# Nanobody mutations at the surface of a response regulatory domain

The surface covered by the nanobody consisted of helical stretches and neighbouring loops, where hydrophobic side chains lay among acidic and basic ones. It belonged to a response regulatory domain-containing protein from Spirosomataceae, of which the sequence below may be a single domain. All structures and binding outcomes described here were computed, and none was measured.

Target sequence: MKRVLIIDDEEDICILLQRYLSKNSMDVSYENTLTDGLTAIKRTKPDVVLLDNNLPDGLGINHINSIKTQFPEIKVYMISAYSSLQNEATQNGADRFIPKPFELSTIVNLIK

Starting nanobody (VHH) sequence: EVQLVESGGGLVQAGGSLRLSCVASGIPLDDLVIAWYRQPPGNERDWVATIYEDISIKADSVKGRFTVSRDNAKNTLYLQMNSLEPEDTATYYCWDYDNQIWGQGTLVTVSS

The two are predicted to dock like this:
């Protein structure tokens, strides 16, 4: 069972993703701030992190490299409404880039 | 057997409004993750909106103009479409993410 951590300040998106991914046999949690998300990564060491960029306490893209360096087995998928960030996210080590708004089946297919 | 049946399509003038219905049978609607899609003539299906309980996400192209709602007593999902433009002309489908079932579609034509 894949363990997924969502880091996104939009609570409704987190709840919808948690519901759908959990129905697809995933263990899903979420945090609404970058600080809480980074703490949860260290505590739980999820298989996949879905990382939003615009968080109330910082930019997710600035932390991709440190996450991948400390936890190289964790997959980091960046989510953003700004497709122009895709190249920078990849250069920082993101395993995937997911544009917002997203179709739910796309995310399930990427994680399986 | 789960079935989805769309209705309410038709011809409408630009700037007008239309409400589509998607009636579910064979399973209660209230616990499903359901979406509206549309297929413009000669094009692929485009995602419009997804709803689970009171939570919805919408494509940018319809944000502020379209509203998704449901009536559990009638086991029906609604798509309220306002400020319609010719670019909204399409066959509209509902999609059940949980059971992976499409409805038959209902045609909306928006004239200038």
């Amino acid at each position: 069972m894949k363990r997924v951590l969502i880091i996104d300040d939009e609570e409704d998106i987190c709840i919808l993703l948690q519901r759908y991914l959990s129905k697809n046999s995933m263990d899903v949690s979420y945090e609404n701030t970058l600080t809480d998300g980074l703490t949860a990564i260290k505590r739980t060491k999820p298989d996949v992190v879905l990382l939003d960029n615009n968080l109330p306490d910082g930019l997710g893209i600035n932390h991709i490299n440190s996450i991948k360096t400390q936890f190289p087995e964790i997959k980091v998928y960046m989510i953003s409404a700004y497709s122009s960030l895709q190249n920078e996210a990849t250069q920082n080590g993101a395993d995937r880039f997911i544009p917002k708004p997203f179709e739910l089946s796309t995310i399930v297919n990427l994680i399986k | 057997e789960v079935q989805l049946v769309e209705s309410g399509g038709g011809l409408v003038q630009a700037g007008g409004s239309l409400r589509l219905s998607c009636v579910a049978s064979g399973i209660p609607l209230d616990d499903l993750v359901i979406a509206w899609y549309r297929q413009p003539p000669g094009n692929e299906r485009d995602w419009v909106a997804t709803i689970y309980e009171d939570i919805s996400i919408k494509a940018d192209s319809v944000k502020g103009r379209f509203t998704v709602s449901r009536d559990n007593a009638k086991n029906t999902l609604y798509l309220q479409m306002n400020s319609l433009e010719p670019e909204d002309t399409a066959t509209y489908y509902c999609w059940d993410y949980d059971n992976q079932i499409w409805g038959q579609g209902t045609l909306v034509t928006v004239s200038s």

Residues were numbered sequentially along each chain, without an antibody numbering scheme. Each candidate was made from, and compared with, the current lead, meaning the best design up to that point.

In the starting complex, the binder's CDR1 lay against target Arg19, while CDR2 covered Asp12, Ile15, Leu16 and Arg19. CDR3 reached target Arg19, Tyr20, Lys23 and Leu104, and the framework met Pro101 and Glu103.

## Alanine 59 to tyrosine and aspartate 98 to glutamate

Mutating alanine 59 to tyrosine in CDR2 and aspartate 98 to glutamate in CDR3 gave a candidate predicted to bind more weakly. Ala59 had only grazed target Pro101, whereas Asp98 had formed salt bridges with target Arg19 and Lys23. The candidate could not be placed reliably on the target. Either the bulky ring or the longer acid may have been responsible, and the starting design remained the lead.

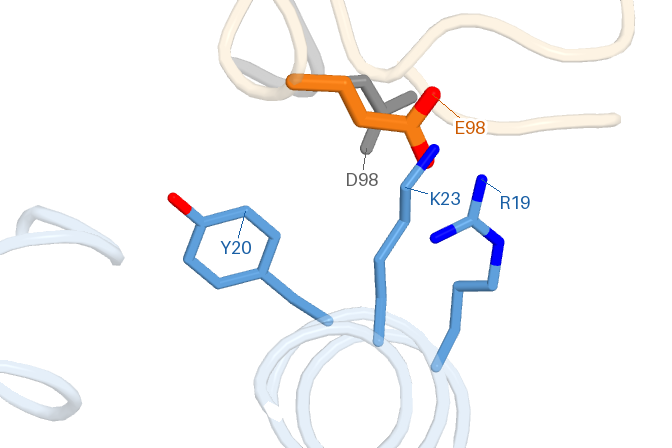
Aspartate 98 to glutamate, laid onto the earlier pose near Arg19, Tyr20 and Lys23, with the old side chain gray, the new one orange and target residues blue. In every panel, a dashed line is a polar contact in that particular model; the description keeps to bonds found in a majority of the models.

## Tyrosine 52 to methionine

The candidate with tyrosine 52 changed to methionine came out behind in the prediction. In CDR2, the tyrosine had rested against target Leu16 and Arg19, but no dependable binding arrangement emerged with methionine. A flexible chain, although hydrophobic, was probably a poor substitute for a flat, rigid ring.

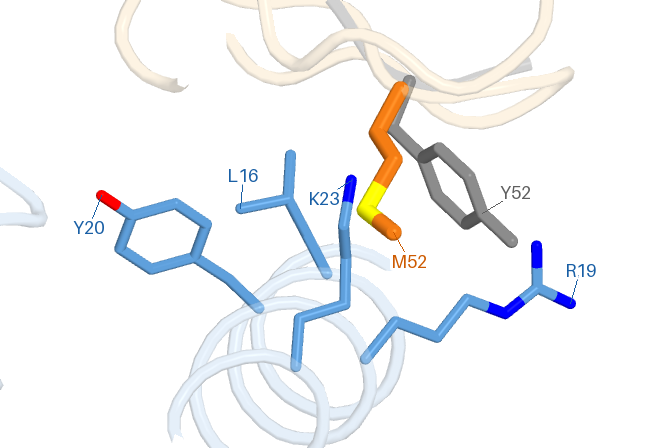
Tyrosine 52 to methionine, with target Leu16, Arg19, Tyr20 and Lys23.

## Aspartate 98 to isoleucine

For aspartate 98 to isoleucine, the predicted effect was negative. Isoleucine had no charge with which to replace the salt bridges to target Arg19 and Lys23, and the candidate's position on the target became uncertain. This suggested that the charge pairing helped to anchor CDR3.

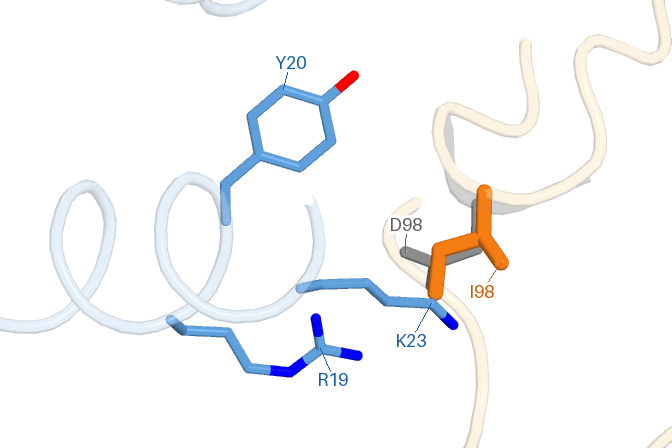
Aspartate 98 to isoleucine, laid onto the earlier pose beside target Arg19, Tyr20 and Lys23.

## Leucine 32 to glutamine

Changing leucine 32 to glutamine left predicted binding essentially level. Both side chains at this CDR1 position only brushed target Arg19, so the added polarity apparently had little to act on. The mutation was not kept.

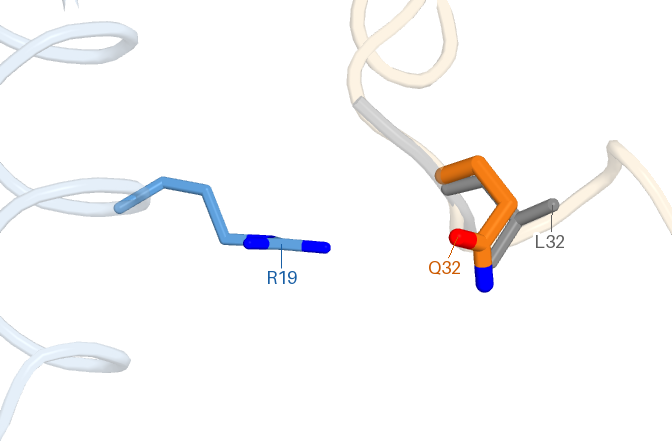
Leucine 32 to glutamine, with target Arg19.

## Aspartate 98 to arginine

With aspartate 98 mutated to arginine, the nanobody was less likely to bind, by the model. A positive side chain replaced the acid that had paired with target Arg19 and Lys23, and no trustworthy complex was obtained. Repulsion was plausible, although the isoleucine candidate had indicated that losing the aspartate was costly in itself.

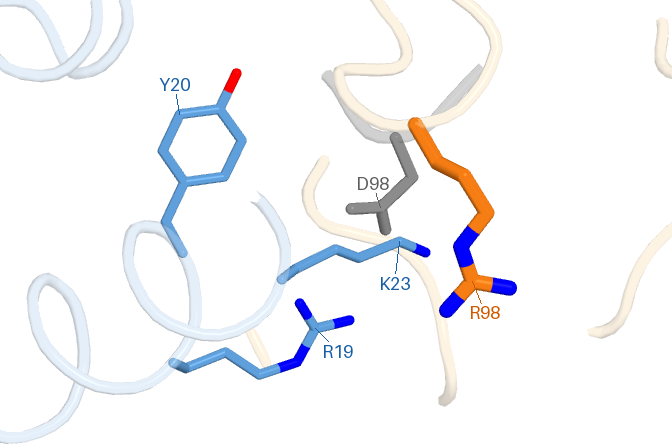
Aspartate 98 to arginine, laid onto the earlier pose beside target Arg19, Tyr20 and Lys23.

## Valine 33 to alanine

The mutation of valine 33 to alanine was predicted to make the nanobody bind more tightly. Valine in CDR1 had leaned on target Arg19, whereas alanine lay against Tyr20. Elsewhere, binder Tyr52 gained contact with Tyr20, Ile55 reached Leu16, and Trp95 formed a hydrogen bond to Glu103. Binder Tyr37 lost its packing against Glu103, as did Tyr97 against Tyr20. The smaller side chain seemed to let the interface settle into a better fit, and this candidate became the current lead.

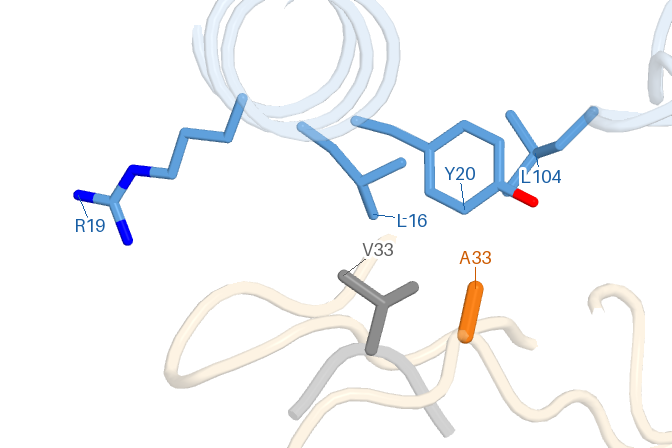
Valine 33 to alanine, with target Leu16, Arg19, Tyr20 and Leu104.

## Serine 56 to alanine

Serine 56 to alanine made no appreciable difference to the prediction. This CDR2 residue had only marginal contact with target Asp12 before and after, suggesting that its hydroxyl contributed little. Serine was retained.

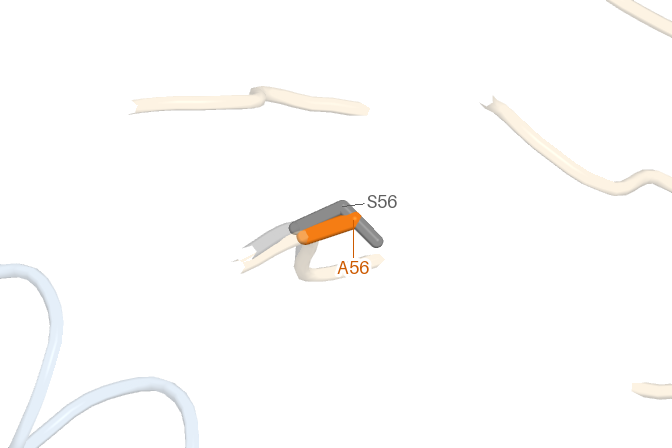
Serine 56 to alanine, with no target residue close enough to be drawn.

## Alanine 33 to serine

Replacing alanine 33 with serine put the candidate far behind in the prediction. The alanine methyl group had sat against target Tyr20, and with serine the model found no convincing placement. Since even the larger valine had supported a complex, polarity was a likelier cause than size: a hydroxyl is costly to bury without a hydrogen-bond partner.

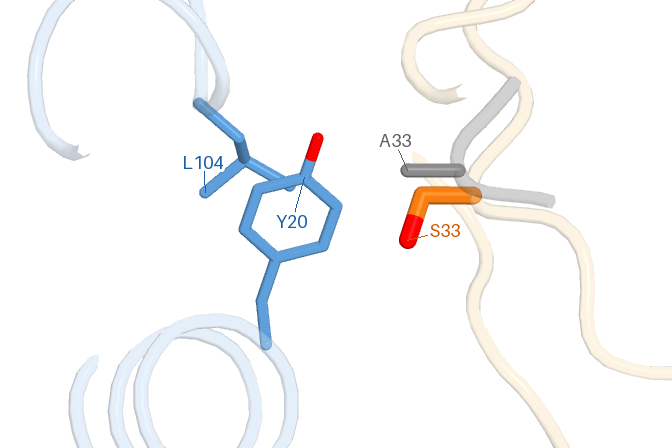
Alanine 33 to serine, with target Tyr20 and Leu104.

## Aspartate 54 to tyrosine

For aspartate 54 to tyrosine, the predicted effect was neutral. The CDR2 aspartate had formed a salt bridge with target Arg19, and tyrosine instead hydrogen-bonded to that arginine and lay against it. Binder Trp95 also lost its hydrogen bond to target Glu103. Gains and losses appeared to cancel, and the current lead stood.

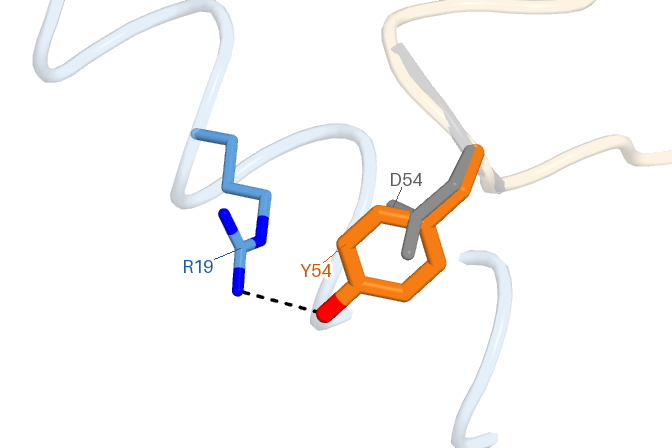
Aspartate 54 to tyrosine, with target Arg19.

## Tyrosine 52 to phenylalanine and isoleucine 55 to valine

Together, tyrosine 52 to phenylalanine and isoleucine 55 to valine came out ahead in the prediction. Phe52 covered target Leu16, Arg19, Tyr20 and Lys23, just as the tyrosine had in the current lead. Val55 likewise kept the isoleucine's contacts with Asp12, Ile15, Leu16 and Arg19. These unchanged contacts did not explain the gain, and neither mutation could be credited alone. Both were carried forward.

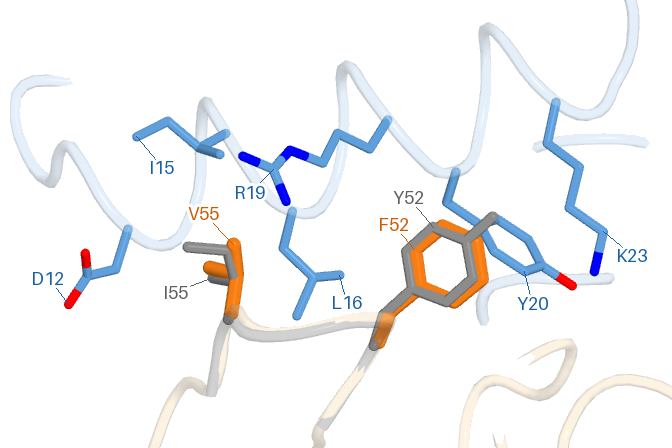
Tyrosine 52 to phenylalanine and isoleucine 55 to valine, with target Asp12, Ile15, Leu16, Arg19, Tyr20 and Lys23.

## Isoleucine 34 to leucine

Mutating isoleucine 34 to leucine made binding more likely, by the model. Neither side chain at this CDR1 position touched the target consistently, so the contacts offered no explanation. Altered packing within the nanobody may have affected how the loop was presented. Leu34 entered the current lead.

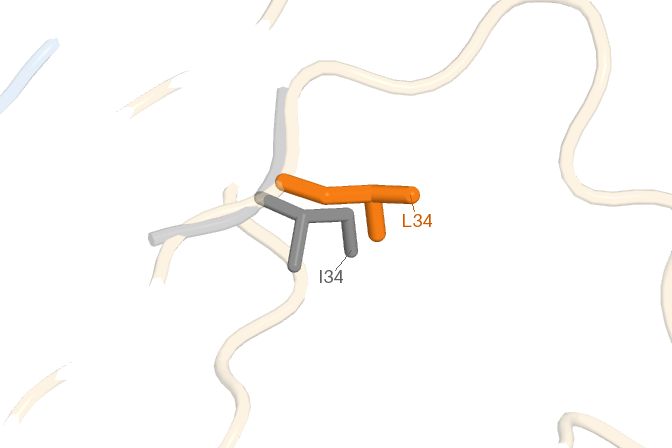
Isoleucine 34 to leucine, with no target residue near enough to be drawn.

## Leucine 32 to alanine

The candidate carrying leucine 32 to alanine was predicted to bind about as well as the current lead. Leucine's faint contact with target Lys23 disappeared, and binder Asp98 no longer packed against target Tyr20. As with glutamine, position 32 seemed to matter little, and leucine stayed.

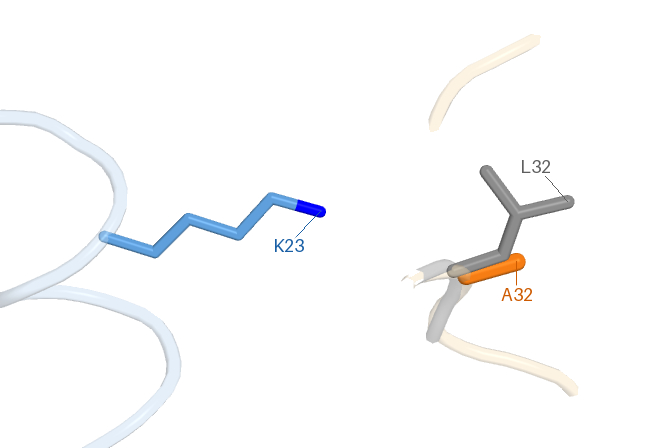
Leucine 32 to alanine, with target Lys23.

## Tyrosine 97 to phenylalanine

The prediction hardly moved when tyrosine 97 was changed to phenylalanine. Either ring at this CDR3 position lay against target Glu103 and Leu104, implying that the tyrosine hydroxyl was dispensable. The mutation was not adopted.

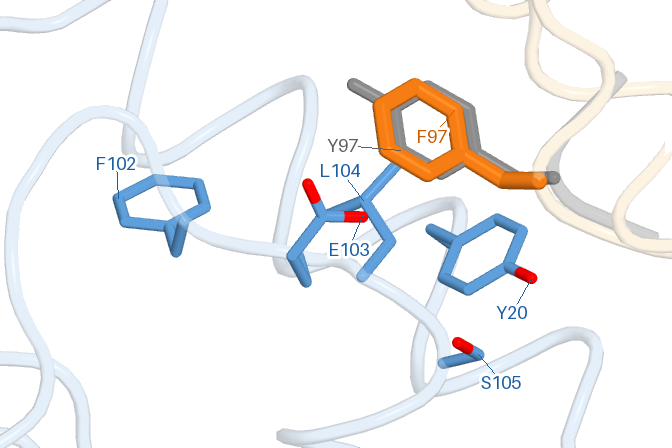
Tyrosine 97 to phenylalanine, with target Tyr20, Phe102, Glu103, Leu104 and Ser105.

## Phenylalanine 52 to valine

Phenylalanine 52 to valine gave a nanobody predicted to bind more weakly. The ring had spanned target Leu16, Arg19, Tyr20 and Lys23, but valine reached only Leu16. Binder Lys63 lost a salt bridge to target Glu10, Asp98 lost a hydrogen bond to Tyr20, and Tyr97 exchanged its contact with Glu103 for one with Tyr20. Taken with the methionine result, this pointed to a need for a broad aromatic face at position 52.

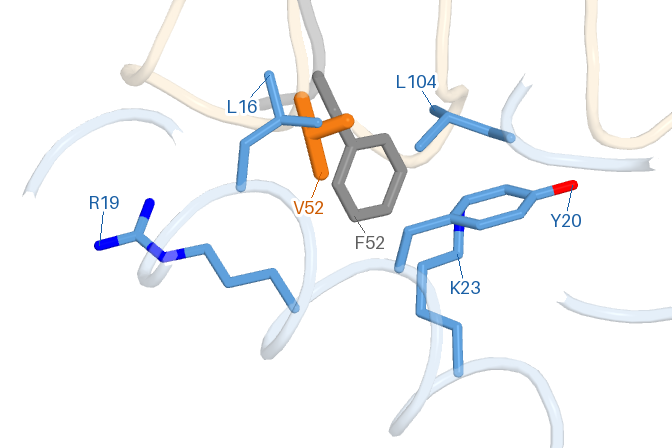
Phenylalanine 52 to valine, with target Leu16, Arg19, Tyr20, Lys23 and Leu104.

## Tyrosine 97 to aspartate

For tyrosine 97 to aspartate, the predicted effect was strongly positive. Where the ring had rested against target Glu103 and Leu104, aspartate hydrogen-bonded to the backbone of Leu104 and Ser105. It also lay against Ser105 and hydrogen-bonded to its side chain. A short carboxylate is well suited to accepting bonds from backbone amides and hydroxyls, which neither aromatic residue had done here. These bonds evidently outweighed both the nearby like charge of target Glu103 and the loss of contact between binder Phe52 and target Leu16. This candidate became the current lead.

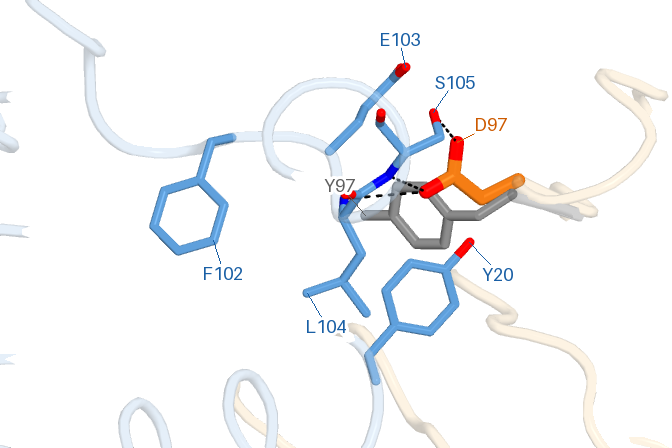
Tyrosine 97 to aspartate, with target Tyr20, Phe102, Glu103, Leu104 and Ser105.

## Threonine 50 to arginine

Mutation of threonine 50 to arginine left the nanobody much less likely to bind, by the model. The CDR2 threonine had only skimmed target Leu16 and Leu104. Arginine pressed against both and hydrogen-bonded to the backbone of target Phe102. Despite this added contact, confining a large, charged group between leucines probably cost more than it returned, and threonine was kept.

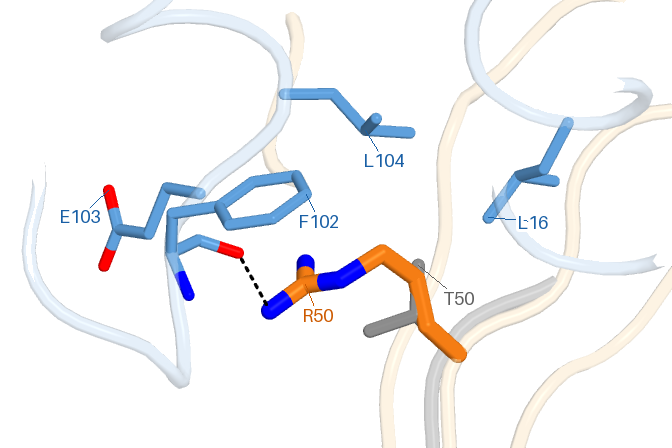
Threonine 50 to arginine, with target Leu16, Phe102, Glu103 and Leu104.

## Phenylalanine 52 to aspartate and glutamate 53 to phenylalanine

Combining phenylalanine 52 to aspartate with glutamate 53 to phenylalanine gave a candidate predicted to bind far more weakly. In CDR2, Phe52 had covered target Arg19, Tyr20 and Lys23, and Glu53 had formed a salt bridge with Arg19. With both replaced, no reliable complex was modelled. The result agreed with the earlier losses of the ring at position 52, but the two mutations could not be separated, and neither was kept.

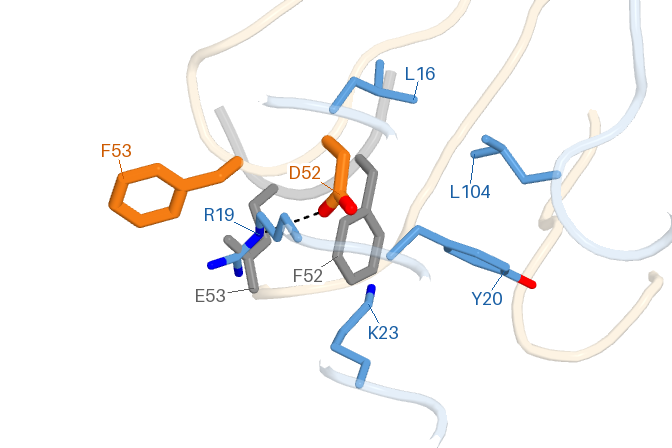
Phenylalanine 52 to aspartate and glutamate 53 to phenylalanine, with target Leu16, Arg19, Tyr20, Lys23 and Leu104.

## The resulting design

The best design overall carried valine 33 to alanine, isoleucine 34 to leucine, tyrosine 52 to phenylalanine, isoleucine 55 to valine and tyrosine 97 to aspartate. It came out far ahead of the starting nanobody in the prediction, and its interface was modelled with confidence.

Final sequence: EVQLVESGGGLVQAGGSLRLSCVASGIPLDDLALAWYRQPPGNERDWVATIFEDVSIKADSVKGRFTVSRDNAKNTLYLQMNSLEPEDTATYYCWDDDNQIWGQGTLVTVSS

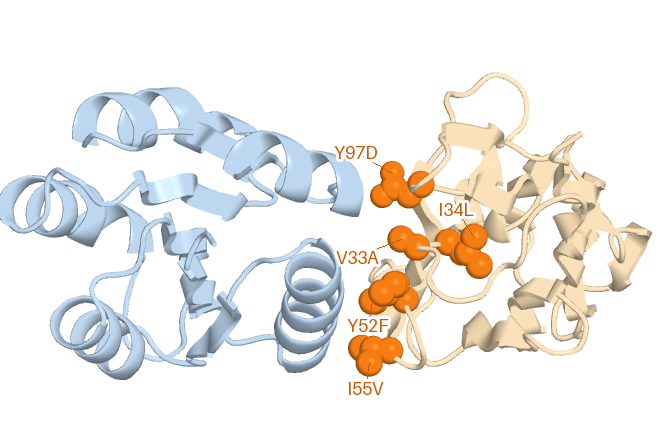
The whole final complex, with the target pale blue, the binder pale orange and side chains that differ from the start as orange spheres.

## What the predictions favored at this surface

Around target Arg19, Tyr20 and Lys23, the predictions favored nonpolar packing flanked by acids. This meant a small nonpolar residue at binder position 33, an aromatic ring at 52 and aspartate at 98, which finally engaged Tyr20 and Lys23. Binder Glu53 and Asp54 paired with Arg19, although tyrosine served about equally at 54. At target Leu104 and Ser105, the predictions strongly favored aspartate at position 97, a short hydrogen-bond acceptor, over an aromatic ring.

Aliphatic residues at binder positions 55 and 57 covered the target patch running from Asp12 to Leu16. Binder Tyr37 and Trp95 met Glu103, and Trp47 met Pro101, although these three and Ile57 were never mutated. Leucine was preferred at 34 without steady target contact, while positions 32 and 56 tolerated the substitutions tried.

The predictions argued against a polar group at 33, a large charged residue at 50, removal of the ring at 52, and a hydrophobic or basic replacement for the aspartate at 98.